# Tuning a nanobody against a DNA repair methyltransferase

The target is methylated-DNA--protein-cysteine methyltransferase from Rhodospirillales.

Target sequence, possibly a single domain: MDTAEVTIDSPFGALLLRASDEAITRLTWLMEEDGALRHAPNASRPLERPNSPAHKLLAEATRQLEAYFEGTLRDFALPLAPAGTAFQRRVWHEMAKIPYGETMTYGQLADKSDSVARAVGGACGANPIPIIIPCHRVLGGGGKLGGFSGGLGPDSKRALLEHEGVLTPGFGF

Starting nanobody, numbered sequentially: QVQLQESGGGLVQAGGSLRLSCAASGSVGSKAWMTWYRQAPGKQREWVATMYPGGSTRYASSVEGRFTLSRDNAKNTVYLQMNSLKPEDTAVYYCNLHEGFDRYWGQGTQVTVSS

A model of the two together, with the target as the first chain:
Amino acid sequence: MDTAEVTIDSPFGALLLRASDEAITRLTWLMEEDGALRHAPNASRPLERPNSPAHKLLAEATRQLEAYFEGTLRDFALPLAPAGTAFQRRVWHEMAKIPYGETMTYGQLADKSDSVARAVGGACGANPIPIIIPCHRVLGGGGKLGGFSGGLGPDSKRALLEHEGVLTPGFGF
Amino acid sequence: QVQLQESGGGLVQAGGSLRLSCAASGSVGSKAWMTWYRQAPGKQREWVATMYPGGSTRYASSVEGRFTLSRDNAKNTVYLQMNSLKPEDTAVYYCNLHEGFDRYWGQGTQVTVSS
């Protein structure tokens, strides 16, 4: 059960991060009503009671995400508990092994998950903790970008890949 | 595959000290979070202290200043030094290791603090 949340500003839009007392469970983009990214987190960001395990976990996750945005952290070290089916969690587990600045096709991920590309694509889209579980690092065949469920969809995926040096800024797919 | 074994529990008088150990067997990555929890009879499990992968530590307010985490990476062991023990510290103490998606629990060690 989630017991805390925090809003984090980022170059990719404002993010909402949720945790239980034991693990990170969800990361979502904050969106304006018109579908634009929110870029200024609201005043609810400060934690008035920072003693719970969930609040301390969110503080550390915020530190790691900020380091990732700054380009100084490439590898998250966080306890994760994304909710999903056994199959989805297996796919996310393999996805989390894809290194910063590298990619894998849906077919390659399917092979590692004892599945097929179509089923794996569904699991990637259901990822409740994007960025930290790197669904942006999974691409279609022939270098096609593929879908993305967070933020501005494929535009946010492209921005994350540019951040990691996979794509040159301004380079189109 | 990781197995955790707690040790060092026992009976101690108030004001005394104990050192709990949590030894991990198997492959433990450098990104593991090591946490102690405790549970008194009839109560919910309570967070005690956590060691982050980089070695920094966080404590519940009820134990801060009295309990100290330390780590011996060569032995894959985390220690909880418990000083100035109080009857309220009486509980079964559980070690937890969480690395990414992988979560492991020990079976617990009893700590009993008599007045």
């Amino acid at each position: 059960m989630d017991t805390a949340e925090v809003t984090i500003d980022s170059p990719f839009g404002a993010l909402l991060l949720r945790a239980s007392d034991e693990a990170i469970t969800r990361l979502t983009w904050l969106m304006e009503e018109d579908g634009a990214l929110r870029h200024a987190p609201n005043a609810s960001r400060p934690l008035e009671r920072p003693n719970s395990p969930a609040h301390k976990l969110l503080a550390e996750a915020t530190r790691q995400l900020e380091a990732y945005f700054e380009g100084t952290l490439r590898d998250f070290a966080l306890p994760l508990a994304p909710a999903g089916t056994a199959f989805q969690r297996r796919v996310w587990h393999e996805m989390a092994k894809i290194p910063y600045g590298e990619t894998m096709t849906y077919g390659q991920l399917a092979d590692k998950s004892d599945s097929v590309a179509r089923a794996v694509g569904g699991a990637c889209g259901a990822n409740p903790i994007p960025i930290i579980i790197p669904c942006h690092r999974v691409l279609g065949g022939g270098g096609k970008l593929g879908g993305f469920s967070g933020g501005l969809g494929p535009d946010s995926k492209r921005a994350l890949l540019e951040h990691e040096g996979v794509l040159t800024p301004g380079f189109g797919f | 595959q990781v197995q955790l074994q707690e040790s060092g529990g026992g009976l101690v008088q108030a004001g005394g000290s104990l050192r709990l150990s949590c030894a991990a067997s198997g492959s433990v990555g450098s990104k593991a979070w090591m946490t102690w929890y405790r549970q008194a009879p009839g109560k919910q499990r309570e967070w005690v202290a956590t060691m982050y992968p980089g070695g920094s530590t966080r404590y519940a307010s009820s134990v801060e200043g009295r309990f100290t985490l330390s780590r011996d990476n060569a032995k894959n062991t985390v220690y909880l030094q418990m000083n100035s023990l109080k009857p309220e510290d009486t509980a079964v103490y559980y070690c937890n290791l969480h690395e990414g998606f992988d979560r492991y629990w020990g079976q617990g060690t009893q700590v009993t603090v008599s007045s």

All structures and binding effects here are a prediction model's presumably reasonable guesses, not measurements.

## 1. H98->N

Problem: In the binder's CDR3, H98 rests against target P79 and hydrogen-bonds to the backbone of target L80. What does H98->N do?

Solution: The predicted effect is strongly negative, with no reliable binding pose. Asparagine can hydrogen-bond too, but may lack the reach and ring surface needed here.

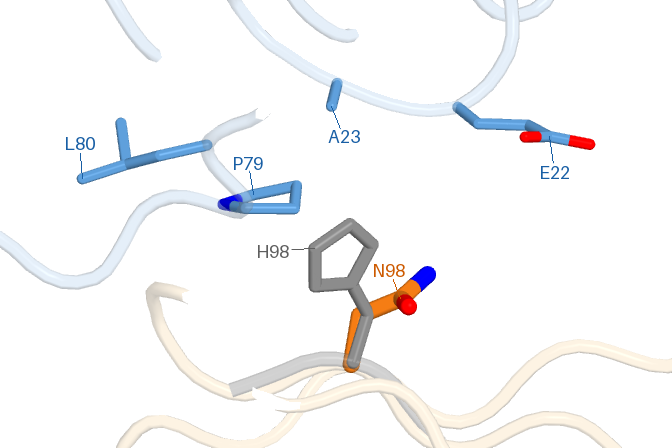
H98->N near target P79 and L80, with the old side chain gray, the new one orange and target residues blue. Dashes in these pictures mark polar contacts in a single prediction; a bond that most other predictions lack is treated as absent in the text.

## 2. F101->L

Problem: F101 in CDR3 covers a largely hydrophobic patch of target L80, P82, W92, H93, A96 and I133. How does F101->L fare?

Solution: It is predicted to be advantageous and becomes the baseline. Leucine keeps all but A96 and I133, while binder Y37 and D102 gain contacts with target E22 and H93, respectively. A smaller hydrophobic residue may let the loop settle better.

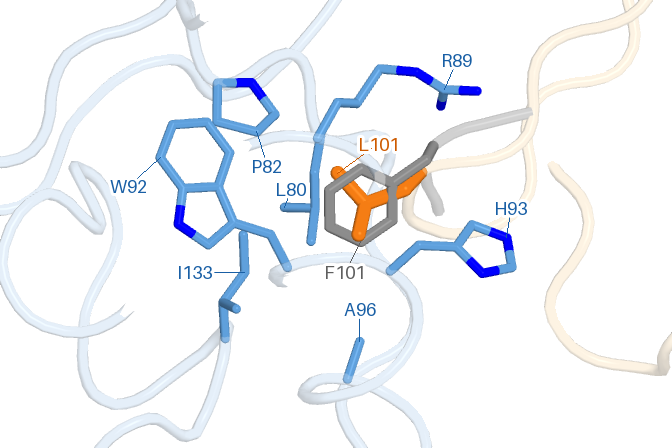
F101->L among target L80, P82, W92 and H93.

## 3. G100->L + D102->G

Problem: In CDR3, G100 makes backbone hydrogen bonds with target L78 and L80, and D102 hydrogen-bonds to target H93. What follows from G100->L + D102->G?

Solution: A much weaker binder is expected, and its placement is uncertain. Crowding by leucine or loss of the aspartate's bond could be responsible.

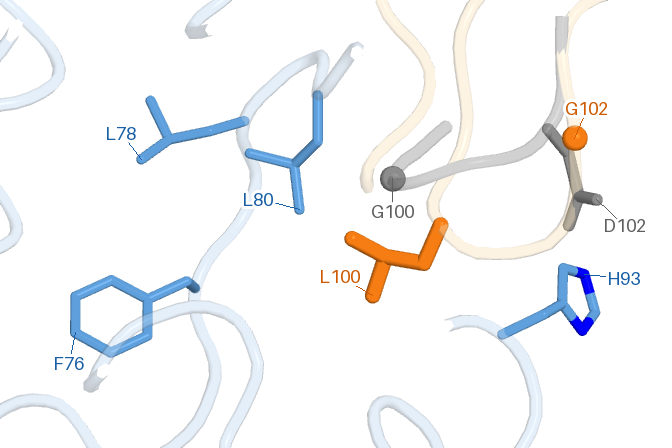
G100->L + D102->G overlaid on the baseline pose, near target L78, L80 and H93.

## 4. D102->T

Problem: Binder D102 both touches target H93 and hydrogen-bonds to it. What happens with D102->T?

Solution: The mutation is predicted to be severely damaging, leaving no dependable pose. Threonine's neutral, branched side chain probably cannot reproduce the carboxylate's interaction with histidine.

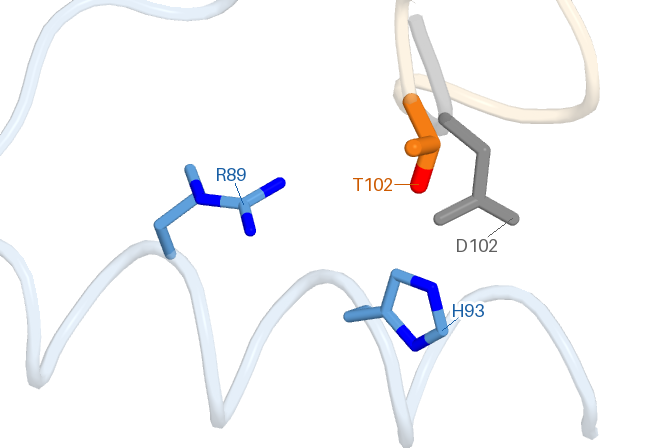
D102->T overlaid on the baseline pose, near target R89 and H93.

## 5. G100->V + R103->K

Problem: Binder G100 pairs with the target backbone at L78 and L80, while R103 in CDR3 forms a salt bridge with target E22. What does G100->V + R103->K bring?

Solution: The predicted effect is positive, and both mutations enter the baseline. Valine keeps the L80 backbone bond, though not the L78 one, and adds nonpolar contact with L80. Lysine retains the salt bridge, while binder Y37 and R45 lose E22. Valine's packing may help, but neither mutation is tested alone.

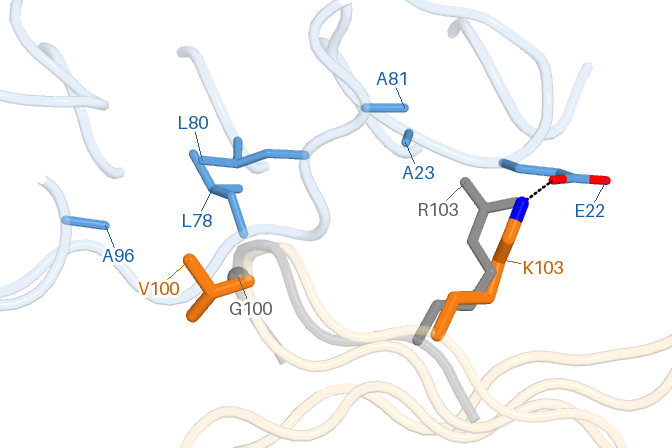
G100->V + R103->K beside target E22, L78 and L80.

## 6. V100->T

Problem: Binder V100 leans on target L80 and bonds to its backbone. How does V100->T compare?

Solution: It is predicted to be tolerated, with essentially no change, so the baseline keeps valine. Threonine makes the same contacts, suggesting that their shared shape matters more than strict hydrophobicity.

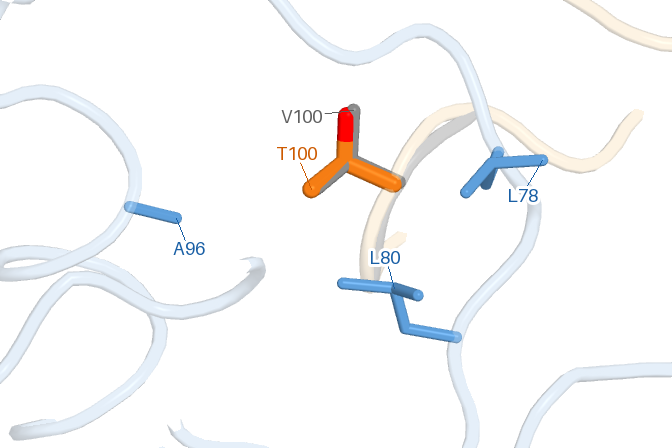
V100->T near target L78, L80 and A96.

## 7. D102->Y

Problem: Binder D102 hydrogen-bonds to target H93. What is the effect of D102->Y?

Solution: This variant is expected to be a weaker binder. Tyrosine lies against H93 without the hydrogen bond, and ring contact may be a poor substitute. Other contacts rearrange: binder R45 regains target E22, for example, but binder V100 loses its packing against target L80.

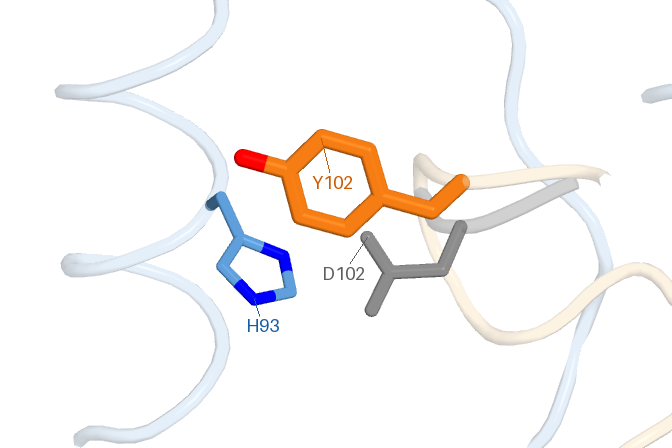
D102->Y beside target H93.

## 8. L101->N + K103->R

Problem: Binder L101 touches target P82 and H93, and binder K103 pairs with target E22. Where does L101->N + K103->R lead?

Solution: The predicted effect is sharply negative, and no convincing complex emerges. Arginine bridges to E22 in earlier designs, so polar asparagine on a hydrophobic patch is the likelier cause.

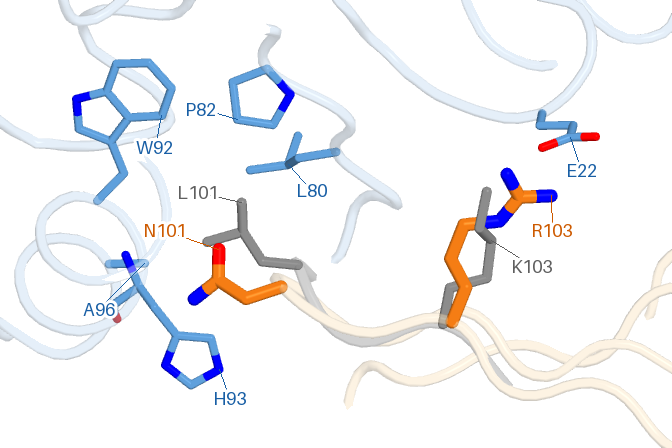
L101->N + K103->R overlaid on the baseline pose, near target E22, P82 and H93.

## 9. S56->G + R58->E

Problem: In the binder's CDR2, S56 has no lasting contact, and R58 lies alongside target K56. What does S56->G + R58->E do?

Solution: A stronger binder is expected, and the pair joins the baseline. Glutamate keeps the K56 contact and adds a salt bridge. Binder R45 regains target E22, while binder Y52 loosens from target K56 and E60. Turning charge repulsion into attraction plausibly helps, although glycine may contribute.

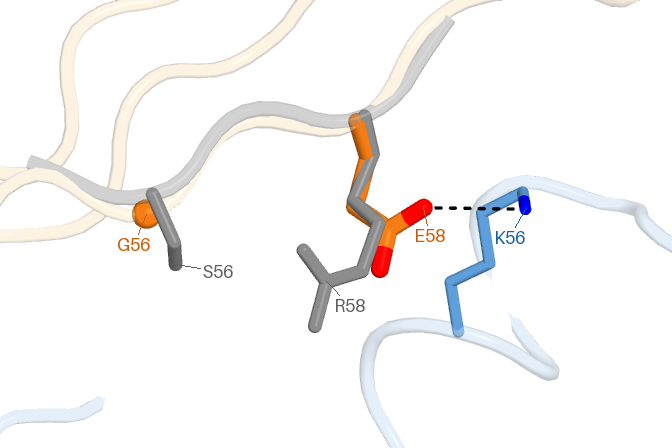
S56->G + R58->E near target K56.

## 10. E58->K + Y59->T

Problem: Binder E58 forms a salt bridge with target K56, which neighbouring binder Y59 only grazes. How does E58->K + Y59->T fare?

Solution: The pair is predicted to be damaging. Lysine still touches K56 but cannot bridge to it, and threonine makes no persistent contact. This fits a preference for negative charge at 58, without isolating it.

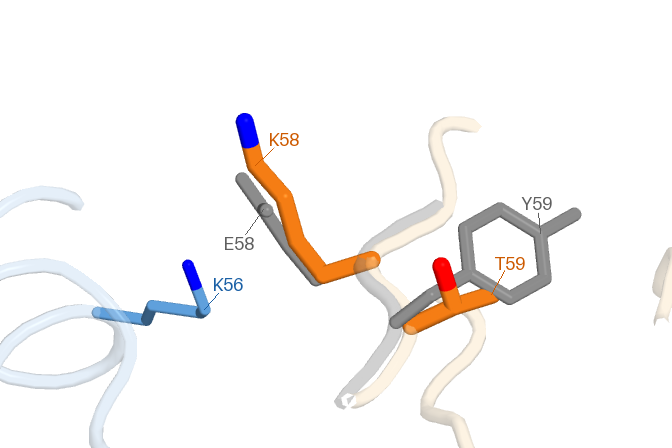
E58->K + Y59->T near target K56.

## 11. V100->M + L101->H

Problem: Binder V100 meets target L80, and binder L101 covers target L80, P82, W92 and H93. What comes of V100->M + L101->H?

Solution: The predicted effect is negative. Methionine additionally reaches target F76, A77 and L78, while histidine gains target I133 but loses L80 and W92. A more polar residue at 101 may cost more than the added contacts return.

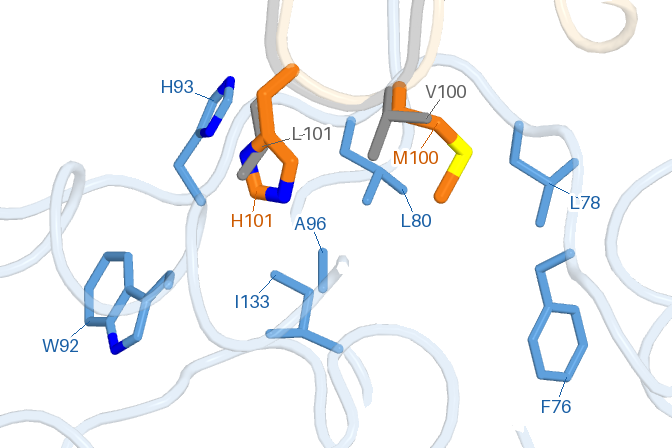
V100->M + L101->H among target F76, L80, H93 and I133.

## 12. D102->G

Problem: Binder D102 sits against target H93 and hydrogen-bonds to it. What does D102->G do alone?

Solution: It is predicted to be highly damaging, with no trustworthy pose. Glycine removes the bonding side chain and may loosen CDR3. This mutation could therefore suffice to explain variant 3.

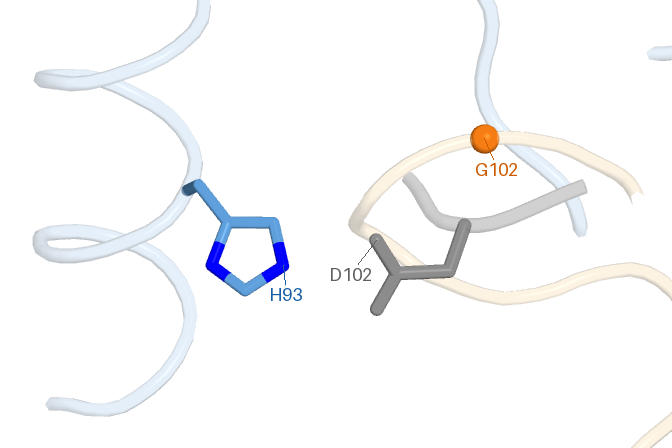
D102->G overlaid on the baseline pose, beside target H93.

## 13. V100->F + L101->V

Problem: Binder V100 and L101 share target L80, and L101 also reaches target P82, W92 and H93. What about V100->F + L101->V?

Solution: Expect a far weaker binder. Phenylalanine adds target A96, I132 and a backbone bond to L78, but valine misses W92, and binder K31 loses its salt bridge to target D75. Bulk at 100 may disturb the fit, or valine may be too short at 101.

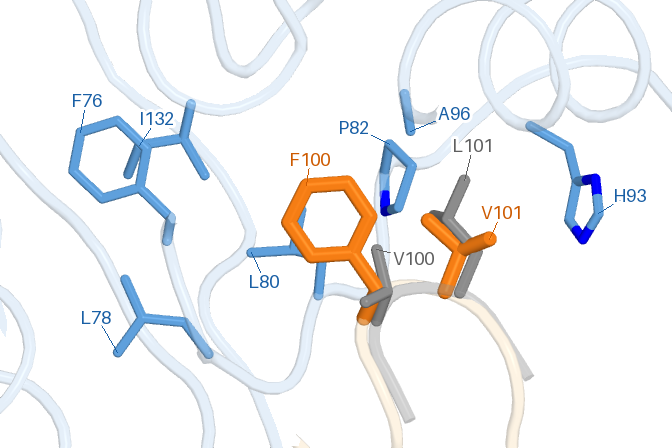
V100->F + L101->V among target L80, P82, A96 and I132.

## 14. Y52->L + L101->R

Problem: Y52 in CDR2 only brushes target K56 and E60, while binder L101 occupies the patch around target W92. How does Y52->L + L101->R compare?

Solution: The predicted effect is heavily negative, and the binder cannot be placed with confidence. A charge on the hydrophobic patch is the likely problem, though losing tyrosine could also matter.

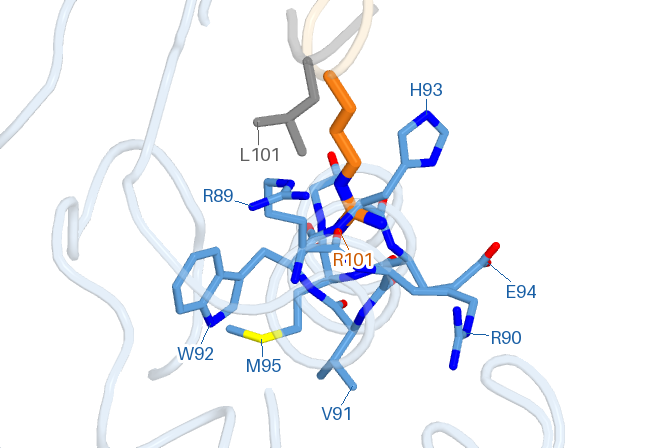
L101->R overlaid on the baseline pose, near target W92, H93 and A96.

## 15. W33->I + V100->F

Problem: W33 in CDR1 spans target L57, E60, L78 and P79 and hydrogen-bonds to the A77 backbone. Binder V100 bonds to the backbone of target L80. What does W33->I + V100->F do?

Solution: It is predicted to be very damaging. Isoleucine touches only A77, L78 and P79, and phenylalanine meets target L80 and A96. Both hydrogen bonds disappear, as do the salt bridges to target E22. Either mutation might unsettle the interface.

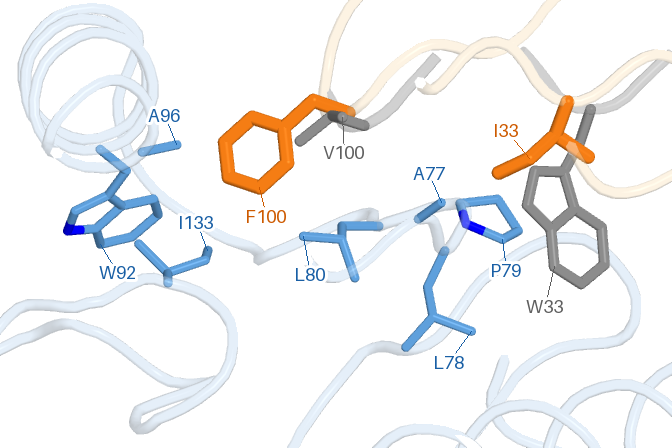
W33->I + V100->F near target A77, P79, L80 and A96.

## 16. W33->V + H98->D

Problem: Binder W33 and H98 both touch target P79, and bond to the target backbone at A77 and L80, respectively. What follows from W33->V + H98->D?

Solution: The variant is expected to bind much more weakly. Both new residues reach P79, but the hydrogen bonds vanish, the binder shifts, and its V100 leaves target L80. The two rings probably help hold the binder in register.

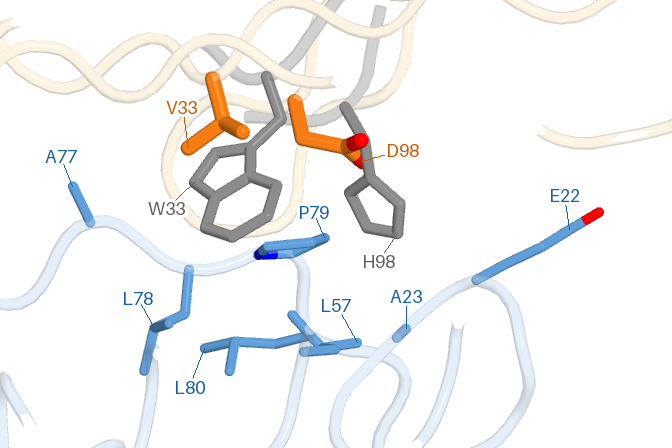
W33->V + H98->D near target L57, A77, P79 and L80.

## 17. P53->Y + V100->I

Problem: Binder P53, in CDR2, skims target A77, and binder V100 rests on target L80. What is the effect of P53->Y + V100->I?

Solution: The predicted effect is strongly negative. Both new residues contact A77, the L80 interactions persist, and binder Y59 gains a backbone hydrogen bond to target K56. The contacts do not explain this result.

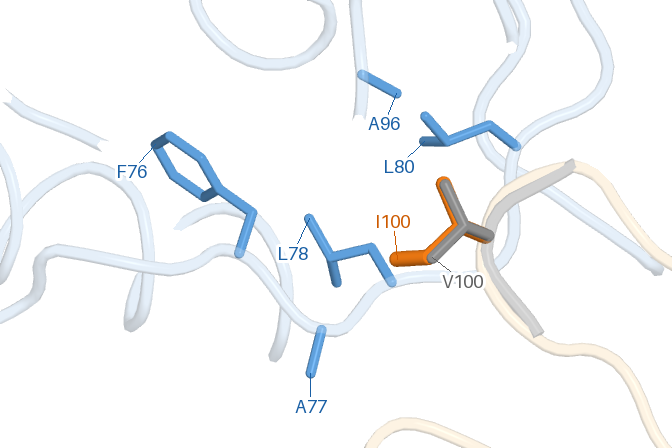
V100->I near target A77, L78 and L80.

## What the predictions favor

The best design carries F101->L + G100->V + R103->K + S56->G + R58->E. Its interface is confidently modelled, and it is expected to be a much stronger binder than the start.

Final sequence: QVQLQESGGGLVQAGGSLRLSCAASGSVGSKAWMTWYRQAPGKQREWVATMYPGGGTEYASSVEGRFTLSRDNAKNTVYLQMNSLKPEDTAVYYCNLHEVLDKYWGQGTQVTVSS

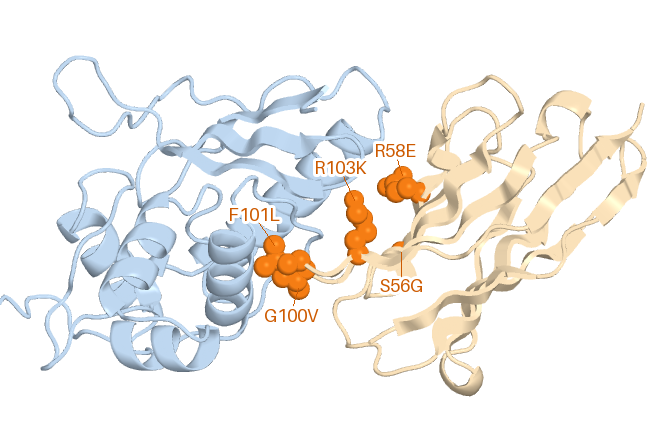
The final complex, with the target pale blue, the binder pale orange and mutated side chains as orange spheres.

The predictions favor a binder that grips the target's A77 to L80 loop through the rings and hydrogen bonds of W33 and H98 and the backbone of position 100, where compact valine or threonine fits. Leucine at binder 101 suits the hydrophobic patch around target W92, and aspartate at 102 suits target H93. Around this core, they favor complementary charges: binder E58 facing target K56, and binder R45 and K103 facing target E22.

The clearest predicted risks are replacing binder H98 or D102. Paired mutations also argue, less directly, against shrinking W33, a positive charge at 58, residues larger than valine at 100, and polar, charged or shorter residues at 101.